The target was the NIPSNAP domain-containing protein from Candidatus Thorarchaeota.

Target sequence: MTIVMLYHTTVKPDAAEIMDEIRNGFKVLYKKYGINVLGHWKSVEQPNESYYMVQYTSEDDYQQKTQALHDDEQYLRFTSQLNEIRTDFKSTKLTPK

Starting nanobody, numbered sequentially along the chain: EVQLLESGGGEVQPGGSLRLSCAASGFTFRLYGMSWYRQAPGKQREWVSTIGFGGSTLYAESVKGRFTISRDNAKNTLYLQMSSLRAEDTAVYYCATSQDKAQFGRSEENWHYWGQGTLVTVKP

The predicted pose of the binder on its target:
Amino acid sequence: MTIVMLYHTTVKPDAAEIMDEIRNGFKVLYKKYGINVLGHWKSVEQPNESYYMVQYTSEDDYQQKTQALHDDEQYLRFTSQLNEIRTDFKSTKLTPK
Amino acid sequence: EVQLLESGGGEVQPGGSLRLSCAASGFTFRLYGMSWYRQAPGKQREWVSTIGFGGSTLYAESVKGRFTISRDNAKNTLYLQMSSLRAEDTAVYYCATSQDKAQFGRSEENWHYWGQGTLVTVKP
């Protein structure tokens, strides 16, 4: 069963450019682990808020790839950098109807 | 199974200090964000503080400068050092973690496992 993760990130008001730089690092990691990024969007009204969607082919695929990602040293570094500017983070797991 | 057990609550005079602990088991503690929430009688549960798996912290404005969140990954334990306590801090304090690794922030819906709470009473 296909899994889509919707991620909603809020950063400090003056950190949107830094978030974009960190996001490029995450793009490399997603490609490394074969993770399908469906897209990335900014809020029109709140420029320090962004959303991105990531697709996994199954729950097992999600668990295996997120485990591998969270054991990656570059992922740990990028996540630490993001958390210096991130003020909120929300994740939603979605499945097809 | 994931278990979270809070301790360290009690009665304290205004201006006093307490240190809360949350003993965690059933998951790889170091890879998960952790948070503290509190609930006063008759009120909604409110966010207090969050610590990410890499140690970054966030605080509610009402506690910033008075409370310090920390974690000891070797002991699988989350802490909340509370100082300059006020009557408004009286509440049951809960620790929480997410079913998703690396969770960070204040949105209650992303915290899926909760302890049973520890009562902090600041005398009027």

All structures and binding outcomes here were computed, and none was measured.

The first step put threonine in place of the binder's Arg106, in CDR3, and was predicted to be harmful. Arginine had hydrogen-bonded through its backbone to the target's Asp88, while the variant could not be placed reliably. Threonine has the same backbone, so that bond alone did not explain the loss. The starting design remained the template, the best so far and the basis for further mutations.

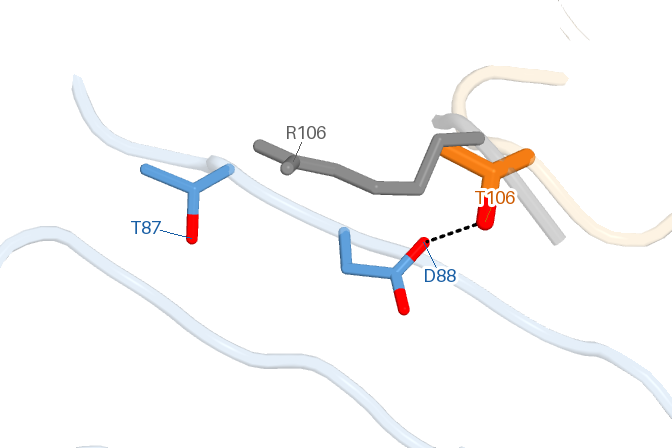
Threonine (orange) in place of Arg106 (gray), with the target's Thr87 and Asp88 (blue). Each close-up shows one of several predicted models, with close polar atoms joined by dashes; the text goes by what most predictions agree on, which may be fewer bonds.

With leucine in place of Ala102, also in CDR3, the modelled interaction got stronger. Alanine had only grazed the target's Tyr75 and Arg86, whereas leucine nestled against His70, Tyr75, Leu76 and Thr79. Covering this largely hydrophobic patch probably outweighed a lost hydrogen bond from the binder's Asn110 to the target's Ser91 backbone. This variant became the template.

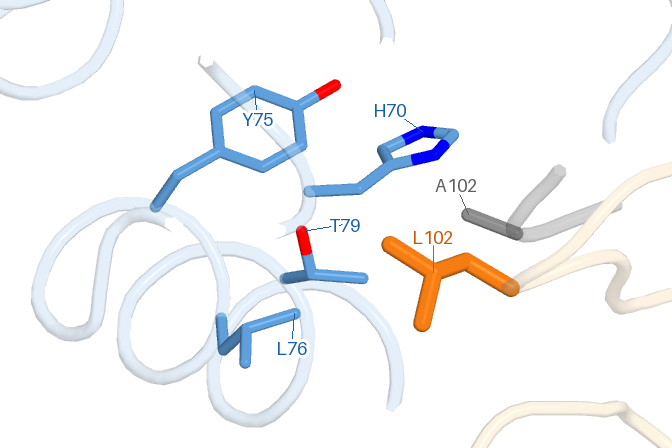
Leucine in place of Ala102, with the target's His70, Tyr75, Leu76 and Thr79.

Isoleucine in place of Ser56 and arginine in place of Leu58, both in CDR2, were together predicted to be very harmful. Serine had rested on the target's Asn83 and hydrogen-bonded to Glu84, and leucine had lain against Thr87. No credible complex emerged, and this step could not divide the blame. Both mutations were dropped.

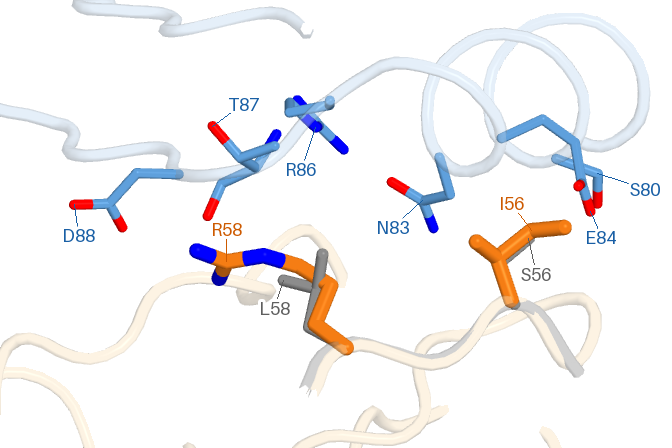
Isoleucine and arginine in place of Ser56 and Leu58, overlaid on the template's pose, with the target's Ser80, Asn83, Glu84 and Arg86 through Asp88.

Isoleucine in place of Phe104, in CDR3, made the modelled interaction far weaker and was rejected. The ring had leaned on the target's Asn83 and Arg86, and without it the binder's position became uncertain. A flat aromatic face may suit amide and guanidinium groups better than a branched chain does.

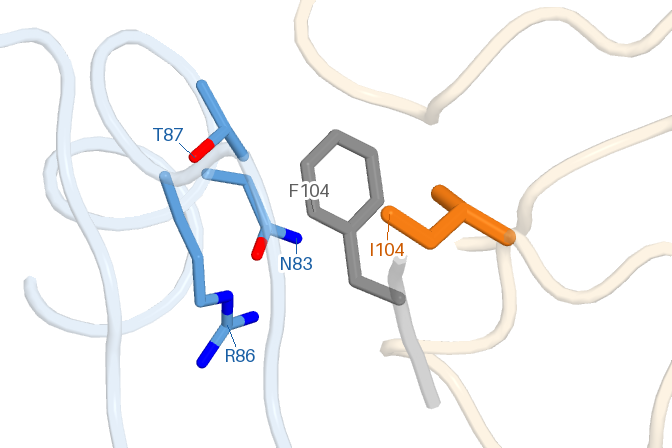
Isoleucine in place of Phe104, with the target's Asn83, Arg86 and Thr87.

Next came valine in place of Leu102, which was predicted to be harmful. Valine kept the target's Tyr75 and Thr79 but lost His70 and Leu76, probably for lack of reach. A new salt bridge from the binder's Lys101 to the target's Asp71 did not compensate, and leucine stayed.

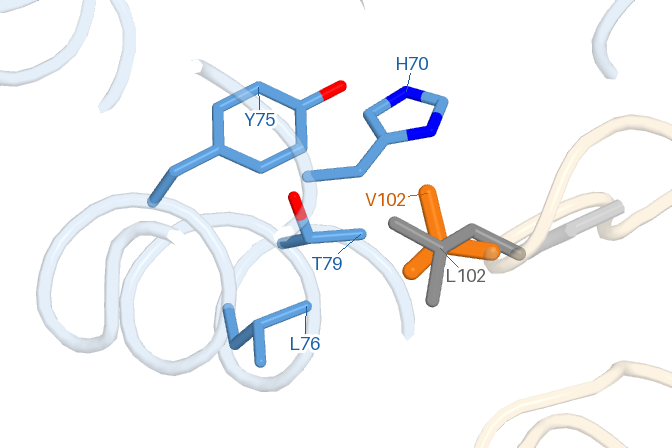
Valine in place of Leu102, with the target's His70, Tyr75, Leu76 and Thr79.

Isoleucine in place of Leu102 also weakened the modelled interaction and was set aside. Like valine, it retained only the target's Tyr75 and Thr79. Because isoleucine matches leucine in size, shape was the likely cause: branching next to the backbone seemed to cover less of the patch.

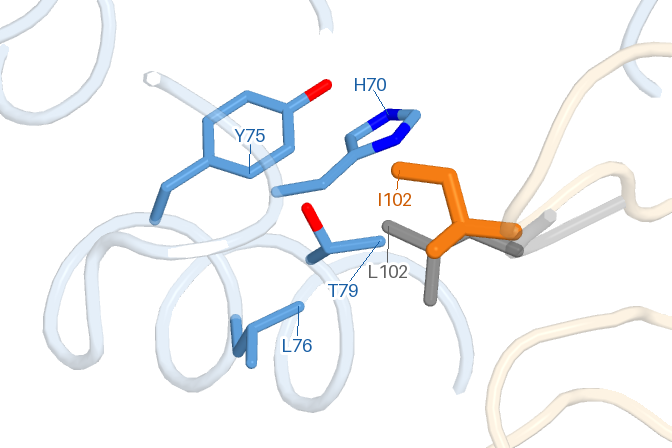
Isoleucine in place of Leu102, with the target's His70, Tyr75, Leu76 and Thr79.

In CDR2, glutamate in place of Phe53 was predicted to be harmful. Phenylalanine had sat against the target's Leu76, while glutamate merely skimmed Thr79, Ser80 and Asn83. A charged group was probably a poor substitute beside a hydrophobic residue. Although the binder's Glu109 gained contact with the target's Lys90, the template stood.

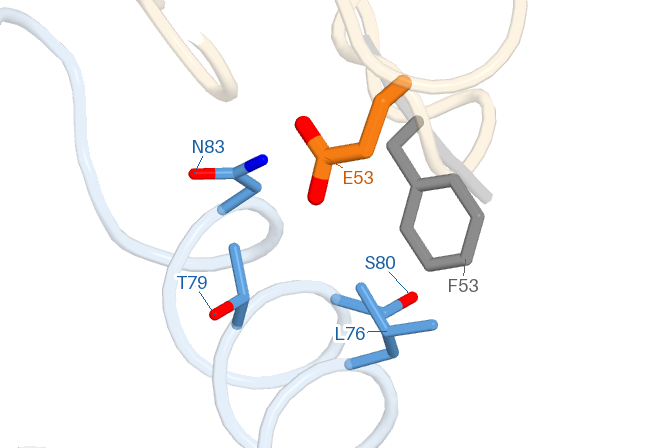
Glutamate in place of Phe53, with the target's Leu76, Thr79, Ser80 and Asn83.

Glutamine in place of the neighbouring Gly54 was predicted to be harmless but no help, so it was not kept. Glycine had hardly reached the target's Ser80. Glutamine lay against Ser80 and Asn83 and hydrogen-bonded to the latter, but the cost of ordering a flexible polar chain may have cancelled the gain.

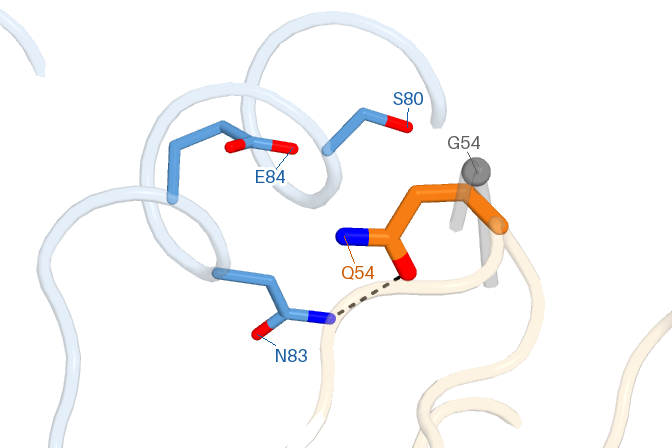
Glutamine in place of Gly54, with the target's Ser80, Asn83 and Glu84.

When glycine went in place of Ser107, in CDR3, the modelled interaction got weaker. Serine had hydrogen-bonded to the target's Asp88 and rested against Lys90, whereas glycine only brushed Asp88. Those losses, perhaps with a looser loop, offered a likely explanation. Serine was retained.

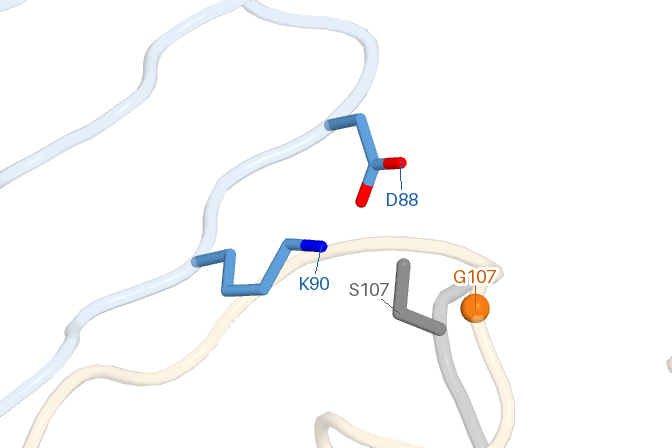
Glycine in place of Ser107, with the target's Asp88 and Lys90.

Arginine in place of Leu58, this time alone, was predicted to be very harmful and was discarded. Leucine's contact with the target's Thr87 gave way to an unreliable model, possibly because a positive charge was unwelcome near the target's Arg86. This mutation could have accounted for the earlier paired result, leaving the effect of isoleucine at position 56 unknown.

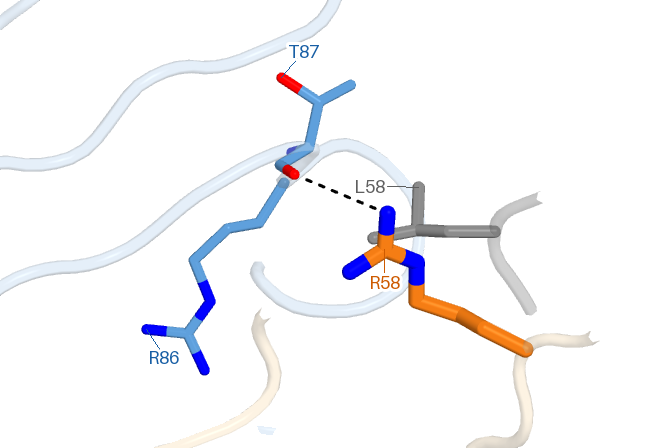
Arginine in place of Leu58, with the target's Arg86 and Thr87.

The following step combined asparagine in place of Ser56 with tryptophan in place of Arg106, and the modelled interaction got much weaker. Serine had engaged the target's Asn83 and Glu84, and arginine's backbone had bonded to Asp88. With no trustworthy arrangement to inspect, the cause remained unclear, and neither mutation went forward.

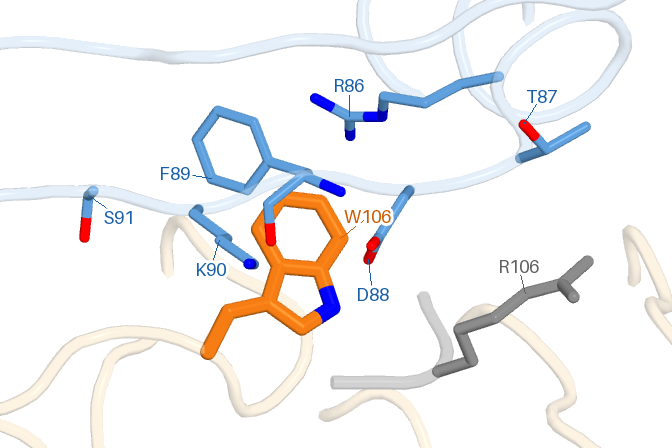
Tryptophan in place of Arg106, overlaid on the template's pose, with the target's Arg86 through Ser91.

Tyrosine in place of Asn110, in CDR3, was predicted to do great harm, so asparagine stayed. Its amide had hydrogen-bonded to the backbone of the target's Phe89, and the variant found no convincing fit. A bulky ring probably could not reproduce that close approach to the strand.

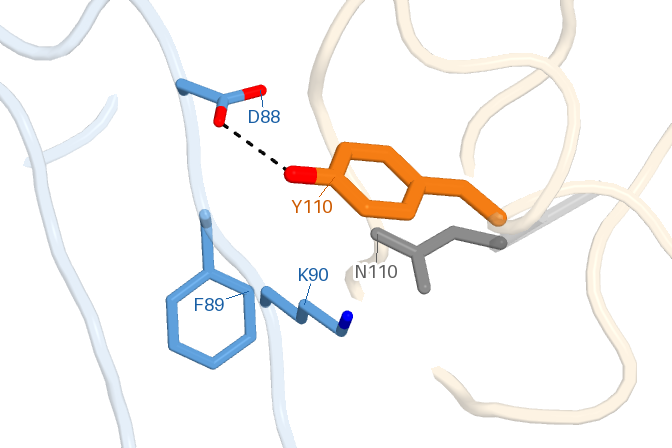
Tyrosine in place of Asn110, with the target's Asp88, Phe89 and Lys90.

Leucine in place of Phe104 left the modelled interaction far weaker. As with isoleucine, removing the ring from the target's Asn83 and Arg86 yielded no dependable complex. Hydrophobicity alone appeared insufficient here, and the template kept phenylalanine.

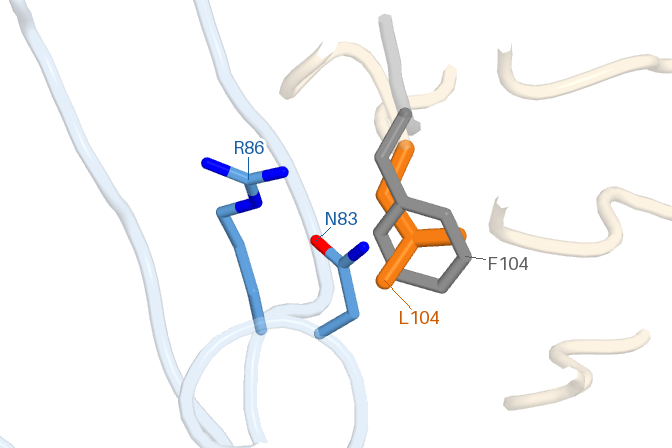
Leucine in place of Phe104, with the target's Asn83 and Arg86.

Aspartate in place of Gly54 was predicted to be helpful. Where glycine had offered almost nothing, aspartate pressed against the target's Ser80 and hydrogen-bonded to it and to Asn83, although the binder's Ser56 lost its bond to the target's Glu84. A short carboxylate may have met these helix side chains more readily than the longer, neutral glutamine. The template now carried Asp54 and Leu102.

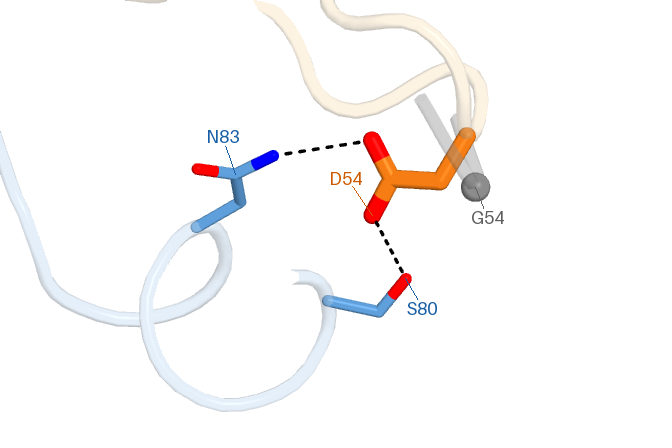
Aspartate in place of Gly54, with the target's Ser80 and Asn83.

With lysine in place of Leu58 and phenylalanine in place of Leu102, the modelled interaction became much weaker. Lysine gave up the target's Thr87 and scarcely met Arg86. Phenylalanine kept Leu102's partners and added backbone hydrogen bonds to the target's Asn83 and Arg86. Elsewhere, the binder's Phe53 reached the target's Ser80, and its Gln103 bonded to the target's Phe89 backbone. However, the binder's Asp54 and Arg106 lost their respective bonds to the target's Asn83 and Asp88, and its Phe104 came off the target's Arg86. Lysine was a plausible culprit given the arginine result, but it was never tested alone. The template was unchanged.

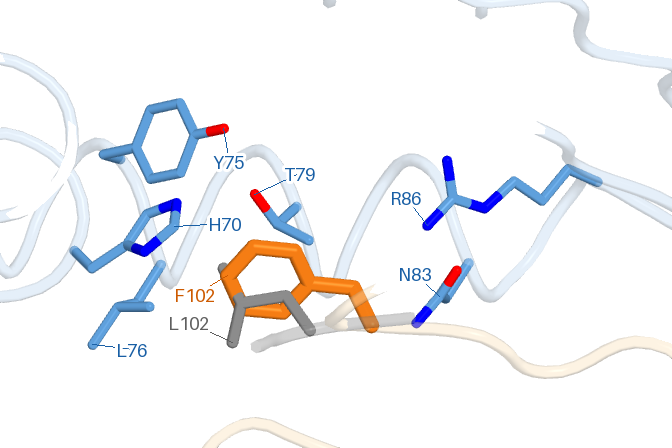
Phenylalanine in place of Leu102, with the target's His70, Tyr75, Leu76, Thr79, Asn83 and Arg86.

Isoleucine in place of Thr28, in CDR1, together with alanine in place of Leu102, was predicted to be helpful. Threonine had made no consistent contact, and isoleucine only grazed the target's Gln67. Alanine sat against the target's Phe89, away from leucine's helical patch. In CDR1, Arg30 gained a salt bridge to the target's Asp71, while Leu31 met the target's Gln67 and hydrogen-bonded through its backbone to His70. The binder's Asp54 stopped packing against the target's Ser80, and its Ser107 lost its bonds to the target's Asp88. The binder seemed to have shifted, with its Phe53 now covering the patch, which may explain why leucine had become dispensable. Neither mutation could be credited alone, and both entered the template.

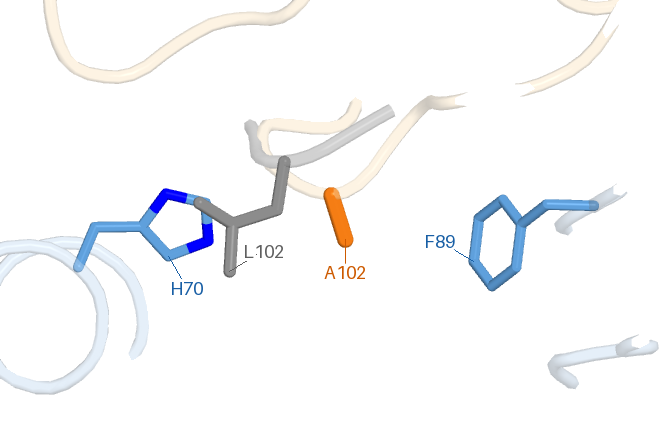
Alanine in place of Leu102, with the earlier binder overlaid on the new pose and the target's His70 and Phe89 shown.

This design was the best overall, with a confidently modelled interface and a far stronger predicted interaction than the start. With position 102 back to alanine, it differed only by Ile28 and Asp54.

Final sequence: EVQLLESGGGEVQPGGSLRLSCAASGFIFRLYGMSWYRQAPGKQREWVSTIGFDGSTLYAESVKGRFTISRDNAKNTLYLQMSSLRAEDTAVYYCATSQDKAQFGRSEENWHYWGQGTLVTVKP

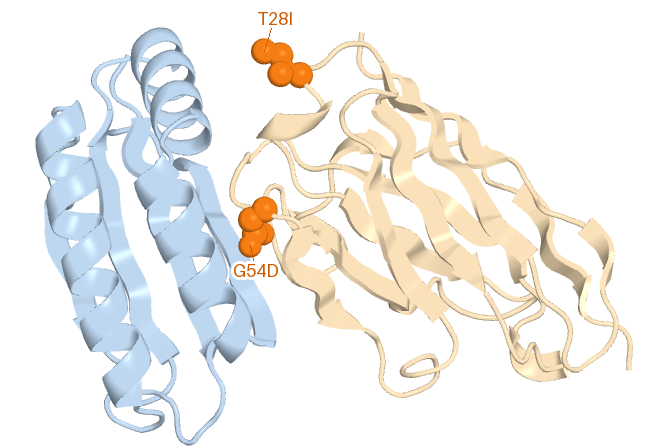
The final complex, with the target pale blue, the binder pale orange and side chains that differ from the start as orange spheres.

For this target, the predictions favored hydrophobic cover over its His70, Tyr75, Leu76 and Thr79, supplied by the binder's Leu102 in one arrangement and Phe53 in the other. They favored a short hydrogen-bond acceptor at binder position 54, facing the target's Ser80 and Asn83, an aromatic ring at 104, and leucine at 58. Along the target's strand they preferred the binder's Arg106 and the compact, polar Ser107 and Asn110. In the best design, the binder's Arg30, Leu31, Asp100 and Lys101 added contacts along the target's helix from Tyr62 to Asp71.

The binder changes they disfavored were positive charge at 58, glutamate at 53, aliphatic chains at 104, threonine at 106, glycine at 107 and tyrosine at 110. Position 102 depended on context: leucine outperformed alanine, valine and isoleucine while it faced the helical patch, but alanine served well alongside Ile28 and Asp54.